Reading an antibody interface on a bacterial toxin

A binder for this target has to deal with several kinds of surface at once. The target is the toxin component of a bacterial toxin-antitoxin system, and the chosen site combines an exposed strand, greasy side chains, a helix rich in glutamate and a loop carrying both charges. Nonpolar groups want to be covered, while charged ones want partners or water. The binder is an antibody Fv, made of a VH and a VL. Everything below, structures and outcomes alike, is a computed opinion of the interface; none of it was measured at a bench.

The target sequence is: MEFEFDSNKSAINKTKHGIDFIEAQKLWTDVNRIEISARTEDEARFLVIAKIADKHWSGVITYRNDKIRIISVRRSRNEEVKIYES

The starting design is: VH: QVQLVQSGGEVKKPGASVKVSCKASGYRILIHEMSWVRQAPGQGLEWMGWIHPFFGEIKYAQKVQGRVSMTIDTHTSTANMELRSLRSDDTAVYYCAKAEAFRIGGGAYITIGVWGQGTTVTVSS VL: DVVMTQSPLSLPVTLGQPASISCRSSQSLVDSQGNNNLSWFQQRPGQSPRRLIYKASNRSSGVPDRFSGSGSGTDFTLKISRVEAEDVGVYYCMQNLRARYTFGGGTKVEIK

Residues are numbered sequentially along each chain. On the target, Ile34 to Ala38 form the strand, Phe46, Leu47 and Tyr63 add nonpolar surface, Glu79, Glu80 and Ile83 lie on the helix, and Arg39 to Ala44 make the loop. Each candidate below is compared with the best design so far, which at first is the starting design.

After Arg28Leu and Arg103Trp in VH with Ser32Asn in VL, the binder is predicted to bind much more loosely, so the starting design stays the best. In the starting design, Arg28 in CDR-H1 hydrogen-bonds to the backbone of target Ile83 and to Ser86, Arg103 in CDR-H3 forms a salt bridge with target Glu35 and packs against Phe46 and Tyr63, and VL Ser32 in CDR-L1 hydrogen-bonds to target Asp42. The candidate's placement is too uncertain to read new contacts from. Losing two positive charges beside an acidic target may contribute, but the three substitutions cannot be separated.

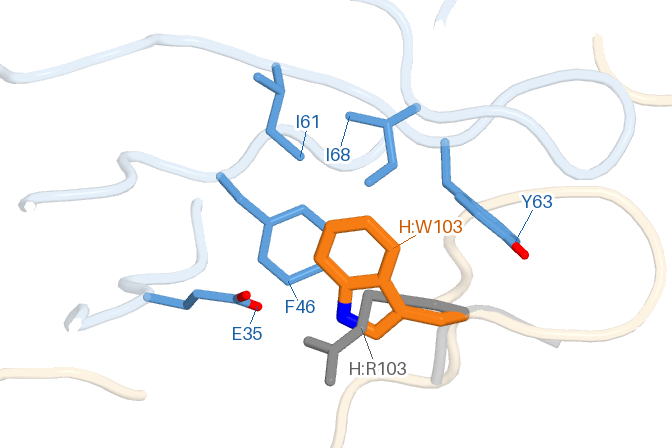
VH Arg103Trp, with the old side chain in gray, the new one in orange and target residues, including Glu35, Phe46 and Tyr63, in blue. Here and below, any dashes link polar atoms that lie close in one sampled model; a bond that most other predictions lack is treated as absent in the text.

Per the model, VH Ile31Leu with VL Ala99Ser probably enhances recognition of the target, and both are carried forward. Ile31, in CDR-H1, packs on target Ile36 and makes backbone hydrogen bonds with Ser37. Leu31 instead packs on Ile34 and Ile36, without those bonds. VL residue 99, in CDR-L3, has no steady contact either way. Nearby, VL Ser32 gains backbone pairing with target Asp42, while VH His32 loses its hydrogen bond to Ser37. With gains and losses mixed, the contacts do not settle why this candidate is favored.

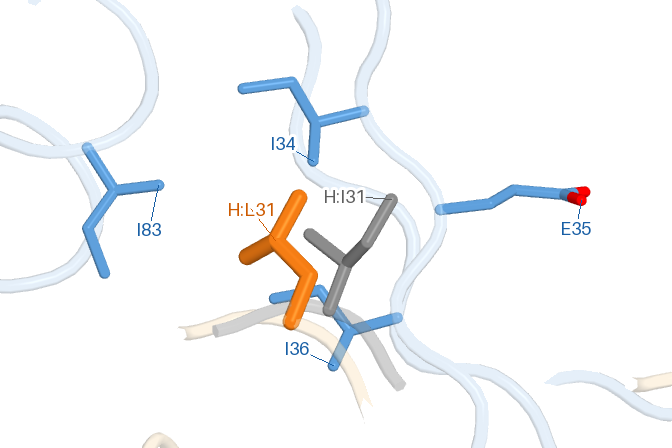
VH Ile31Leu beside target residues Ile34, Glu35, Ile36 and Ile83.

Binding was evaluated computationally for VH Leu30Ile, which is predicted to help, and it joins the best design so far. This CDR-H1 residue packs on target Ile83 both before and after. The two side chains are equally greasy and differ only in branching. The one other change is that Ala108, in CDR-H3, now packs on target Ala44. That is too little to explain the gain.

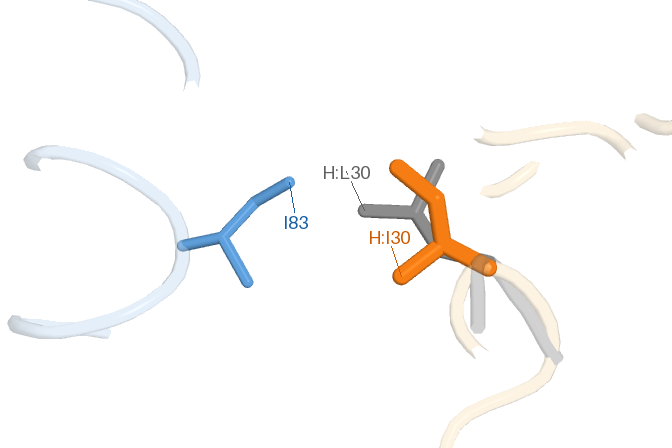
VH Leu30Ile beside target Ile83.

Here's my read on VH Phe54Tyr, Glu57Lys and Ala99Glu: probably a gain in affinity, as predicted, and all three are kept. Phe54, in CDR-H2, packs on target Ile36, Leu47, Glu80 and Ile83. Tyr54 keeps all of that and adds a hydrogen bond to Glu80. Lys57, also in CDR-H2, sits at the margin near target Arg39 and Glu41, and Glu99, in CDR-H3, comes near Arg39. Leu31 and His32 regain their hydrogen bonds to Ser37, though Phe55 no longer packs on Ile36. A plausible reason is that tyrosine's hydroxyl gives the glutamate a polar partner while the ring still covers the greasy patch, but the group was tested together.

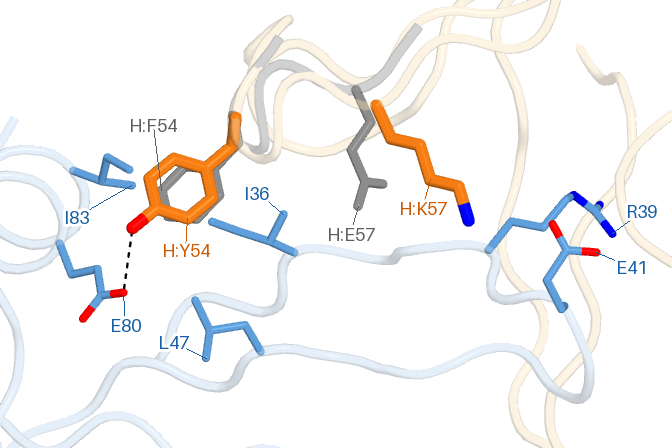
VH Phe54Tyr and Glu57Lys beside target residues Ile36, Arg39, Glu41, Leu47, Glu80 and Ile83.

After VH Arg28Lys, Ala101Arg and Ile110Leu, the binder is predicted to bind much more loosely, and none is kept. Lys28 still hydrogen-bonds around target Ile83 and Ser86 but stops packing on Ile83. Arg101, in CDR-H3, packs on target Phe46 as Ala101 did. The larger change is at 110, also in CDR-H3: Ile110 packs on Ser37, Ala38, Arg39 and Ala44 and makes a backbone hydrogen bond to Arg39, while Leu110 packs only on Arg39. Leucine is as greasy as isoleucine but shaped differently, so fit may matter here, though the combination hides each share.

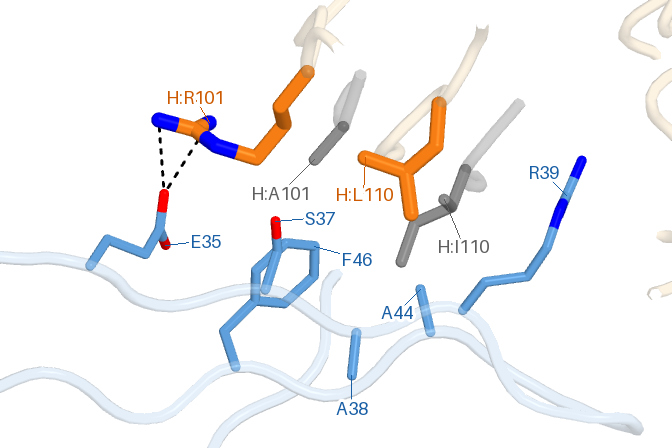
VH Ile110Leu and Ala101Arg beside target residues including Ser37, Ala38, Arg39, Ala44 and Phe46.

Per the model, VH Leu31Ile and Ala108Ser with VL Arg98Leu probably impairs recognition of the target badly, and the best design so far is unchanged. Ile31 keeps the backbone bonds to target Ser37. Ala108 packs on Ala44, Phe46 and Tyr63; Ser108 gains hydrogen bonds to Thr62 and to the backbone of Ala44, but gives up packing on Phe46 and Tyr63. VL Arg98, in CDR-L3, only grazes Arg39 and Glu41, and Leu98 loses even that. Perhaps a polar hydroxyl suits the aromatic surface less well than a methyl group, but no single substitution can be blamed.

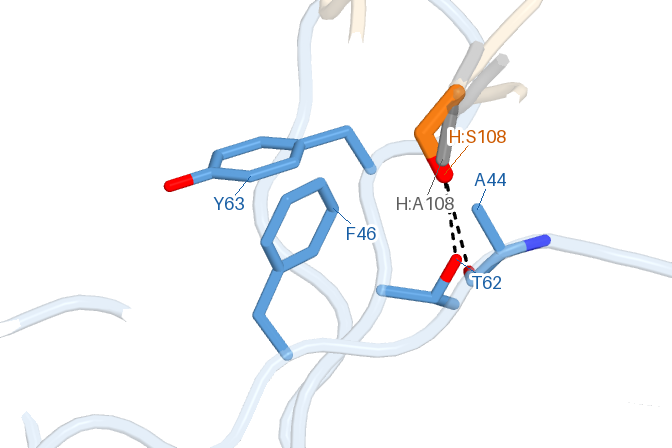
VH Ala108Ser beside target residues Ala44, Phe46, Thr62 and Tyr63.

Binding was evaluated computationally for VH Tyr54Leu, which is predicted to hurt, so Tyr54 stays. This substitution stands alone, so the comparison is cleaner. Leu54 still packs on target Ile36 and Ile83, but loses Leu47, Glu80 and the hydrogen bond to Glu80. VL Ser32 also loses its bond to Asp42, while VL Gln33 gains one to the backbone of Tyr63. Leucine is greasy but has neither ring nor hydroxyl, which likely accounts for the lost contacts at 54.

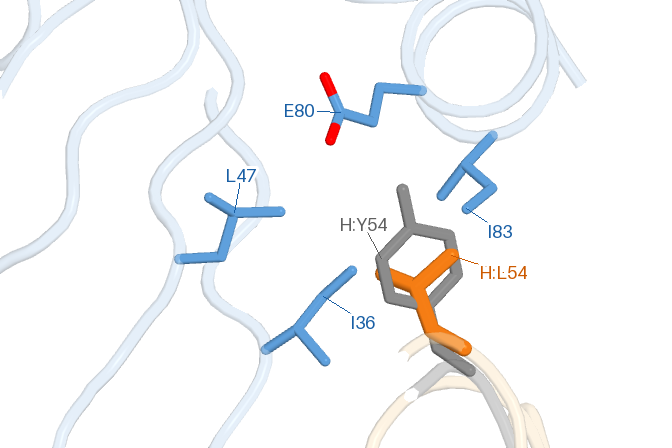
VH Tyr54Leu beside target residues Ile36, Leu47, Glu80 and Ile83.

Here's my read on VH Phe55Tyr, Gly107Asp and Ile110Val: probably a large loss in affinity, by prediction, and none is carried forward. Phe55, in CDR-H2, packs on target Ala38 and Leu47, while Tyr55 reaches only Ala38. Asp107, in CDR-H3, gains a hydrogen bond to the backbone of Asn65. Val110 keeps packing on Arg39 but loses Ser37, Ala38, Ala44 and the backbone bond. Valine is smaller than isoleucine and may leave part of the surface uncovered. The new bond at 107 evidently does not rescue the group.

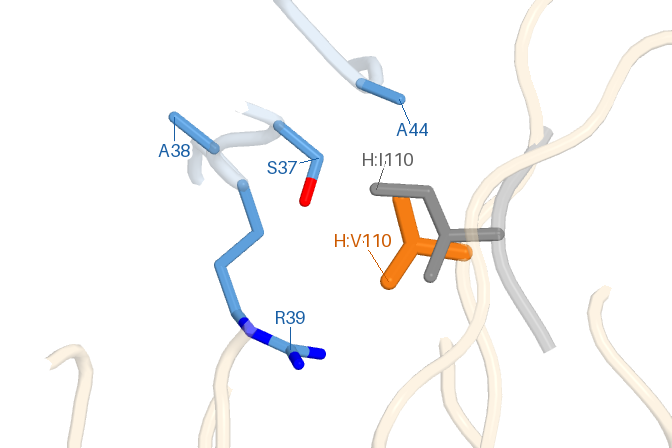
VH Ile110Val beside target residues Ser37, Ala38, Arg39 and Ala44.

After VH Phe102Leu, the binder is predicted to bind about as before, and the best design so far keeps Phe102. This CDR-H3 side chain lies at the fringe, near target Phe46, and leucine makes no steady contact. Around it the contacts rearrange: Arg103 trades packing on Phe46 for a hydrogen bond to Tyr63, and Gly106 pairs with the backbone of Asn65 while Ala108 loses its pairing with Tyr63. A side chain so far out has little to lose directly.

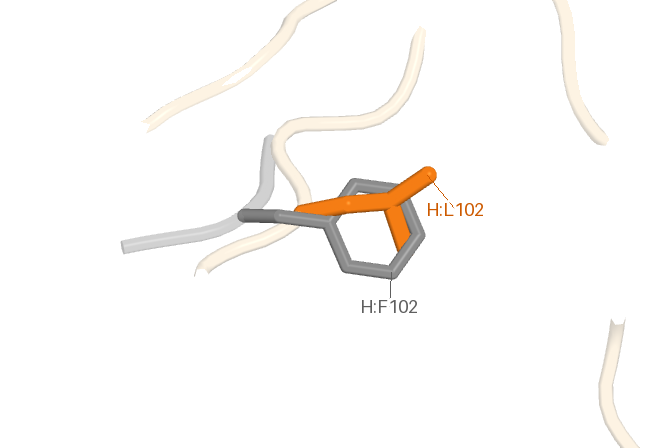
VH Phe102Leu, with no target residue close enough to be drawn.

Per the model, VH Arg28Asn, Trp50Glu and His52Thr probably impairs recognition of the target, and the best design so far stands. Asn28 merely skims target Ser86, losing Arg28's contacts with Ile83. Glu50, in CDR-H2, replaces tryptophan's packing on Arg39 with a salt bridge. Thr52, also in CDR-H2, loses histidine's hydrogen bond to the backbone of Ser37 and its packing on Ala38. Asparagine and threonine are shorter than the residues they replace, which fits the lost reach, but the separate effects remain unknown.

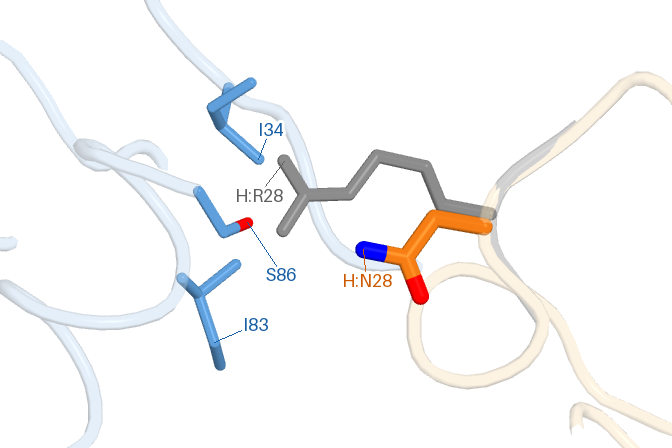
VH Arg28Asn beside target residues Ile34, Ile83 and Ser86.

Binding was evaluated computationally for VH His52Trp with Phe55Tyr, which is predicted to hurt badly, and neither is kept. Trp52 preserves the hydrogen bond to the backbone of target Ser37 and packs on both Ser37 and Ala38. Tyr55, however, has no steady contact, where Phe55 packed on Ala38 and Leu47. Ile30 also stops packing on Ile83. The bulk of tryptophan may disturb its neighbors, but the pair was never split.

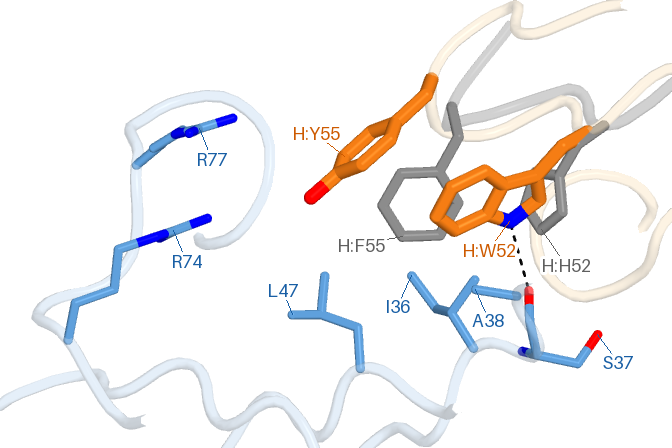
VH His52Trp and Phe55Tyr beside target residues including Ile36, Ser37, Ala38 and Leu47.

Here's my read on VH Ala101Pro: probably a gain in affinity, as predicted, and Pro101 enters the best design so far. Ala101 packs on target Phe46; Pro101 packs on Phe46 and Ser37. Proline is larger than alanine and still nonpolar, so it can plausibly cover more of this surface. The substitution was tried alone, so the predicted gain belongs to it.

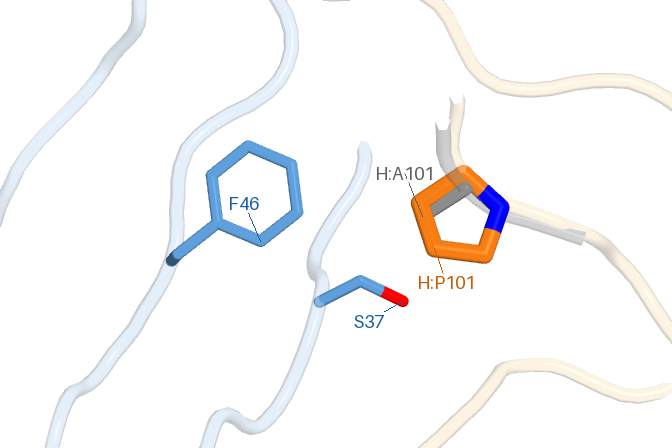
VH Ala101Pro beside target residues Ser37 and Phe46.

After VH Glu33Asp and Tyr54Lys, the binder is predicted to bind more loosely, and both are dropped. Glu33, in CDR-H1, packs on target Ala38 and hydrogen-bonds to the backbone of Arg39; Asp33 merely comes near Ser37 and Arg39. Lys54 forms salt bridges with Glu79 and Glu80, yet loses packing on Leu47 and the tyrosine's hydrogen bond. Aspartate's shorter side chain probably explains its lost reach. At 54, opposite charge does not visibly make up for the missing ring, though the two effects are mixed.

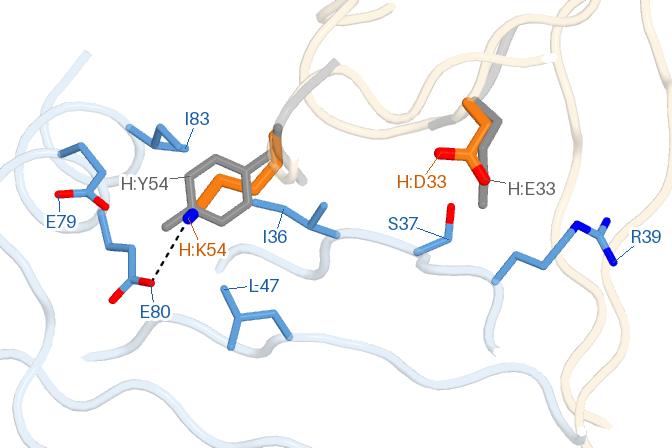
VH Tyr54Lys and Glu33Asp beside target residues including Ser37, Arg39, Leu47, Glu79 and Glu80.

Per the model, VH Ile104Val probably leaves recognition of the target intact, and the best design so far keeps Ile104. Both side chains only approach target Asp66 from CDR-H3. They are similar nonpolar groups in a marginal position, so a small effect is unsurprising.

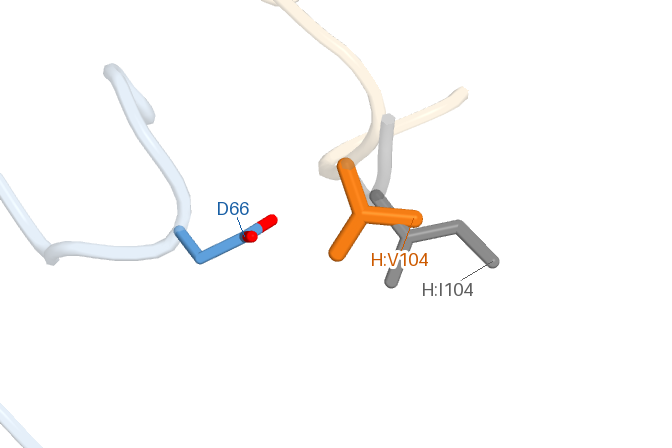
VH Ile104Val beside target Asp66.

Binding was evaluated computationally for VH Phe102Leu and Ile112Met with VL Asn37Gln, which is predicted to help, and all three are carried forward. None of these positions, in CDR-H3 and CDR-L1, has a steady target contact before or after. The changes appear elsewhere: Glu99 forms a salt bridge with target Arg39, Lys59 forms one with Glu41, and Glu33 packs on Arg39, while Arg103 loses its salt bridge with Glu35. The new charge pairs may help, but how the substitutions bring them about is unclear. Phe102Leu alone made no real difference earlier, in a slightly different design.

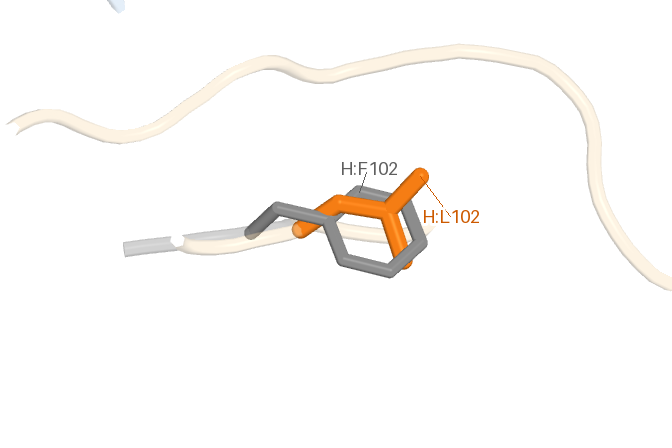
VH Phe102Leu in this later design, with no target residue close enough to be drawn.

Here's my read on VH His32Leu, Glu99Leu and Gly106Tyr: probably a large loss in affinity, by prediction, and the best design so far is retained. His32 loses its hydrogen bond to target Ser37, and Glu99 loses its salt bridge with Arg39. Gly106, in CDR-H3, pairs with the backbone of Arg64, Asn65 and Asp66; Tyr106 only brushes Tyr63. The whole binder also shifts on the target. Leucine cannot replace a charge partner for arginine, but the shift blurs any finer account.

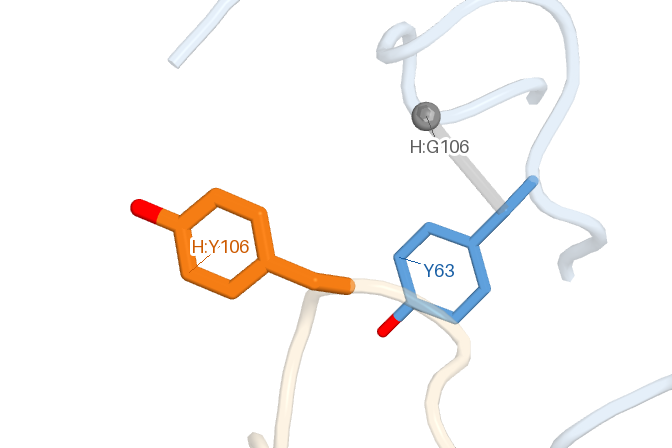
VH Gly106Tyr beside target Tyr63, with the old binder laid onto the new pose.

The overall best is therefore the design that took in Phe102Leu, Ile112Met and VL Asn37Gln, and it is predicted to bind far better than the starting design.

The final design is: VH: QVQLVQSGGEVKKPGASVKVSCKASGYRIILHEMSWVRQAPGQGLEWMGWIHPYFGKIKYAQKVQGRVSMTIDTHTSTANMELRSLRSDDTAVYYCAKEEPLRIGGGAYITMGVWGQGTTVTVSS VL: DVVMTQSPLSLPVTLGQPASISCRSSQSLVDSQGNNQLSWFQQRPGQSPRRLIYKASNRSSGVPDRFSGSGSGTDFTLKISRVEAEDVGVYYCMQNLRSRYTFGGGTKVEIK

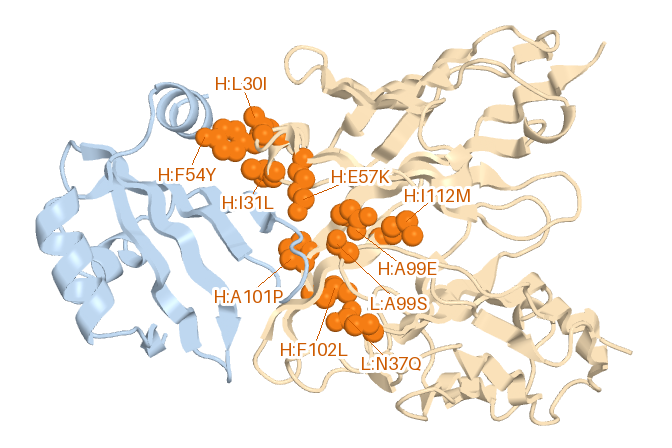
The whole final complex, with the target in pale blue, the binder in pale orange and side chains that differ from the start as orange spheres.

What does this target want from a binder? The predictions favor a VH that does most of the work. Position 54 wants an aromatic ring with a hydroxyl: tyrosine covers Ile36, Leu47 and Ile83 while bonding to Glu80, and leucine alone is predicted to be worse. Position 101 favors a compact nonpolar residue, with proline ahead of alanine. Position 110 seems to want isoleucine, and 55 phenylalanine, since the alternatives appeared only in losing groups. The same cautious evidence supports alanine at 108, glycine at 106, histidine at 52 and arginine at 28 and 103. Around target Arg39, glutamate at 33 and 99 looks well suited, and Lys59 can answer Glu41. In VL, Ser32, Asn96 and Tyr101 add polar contacts to the loop, though they were barely tested. Positions 102 and 104 tolerate the small nonpolar changes tried alone. What the predictions advise against is trading shape for charge at 54, shortening side chains that must reach, and placing bulk at 106 or 52, with the last two points resting on combined substitutions.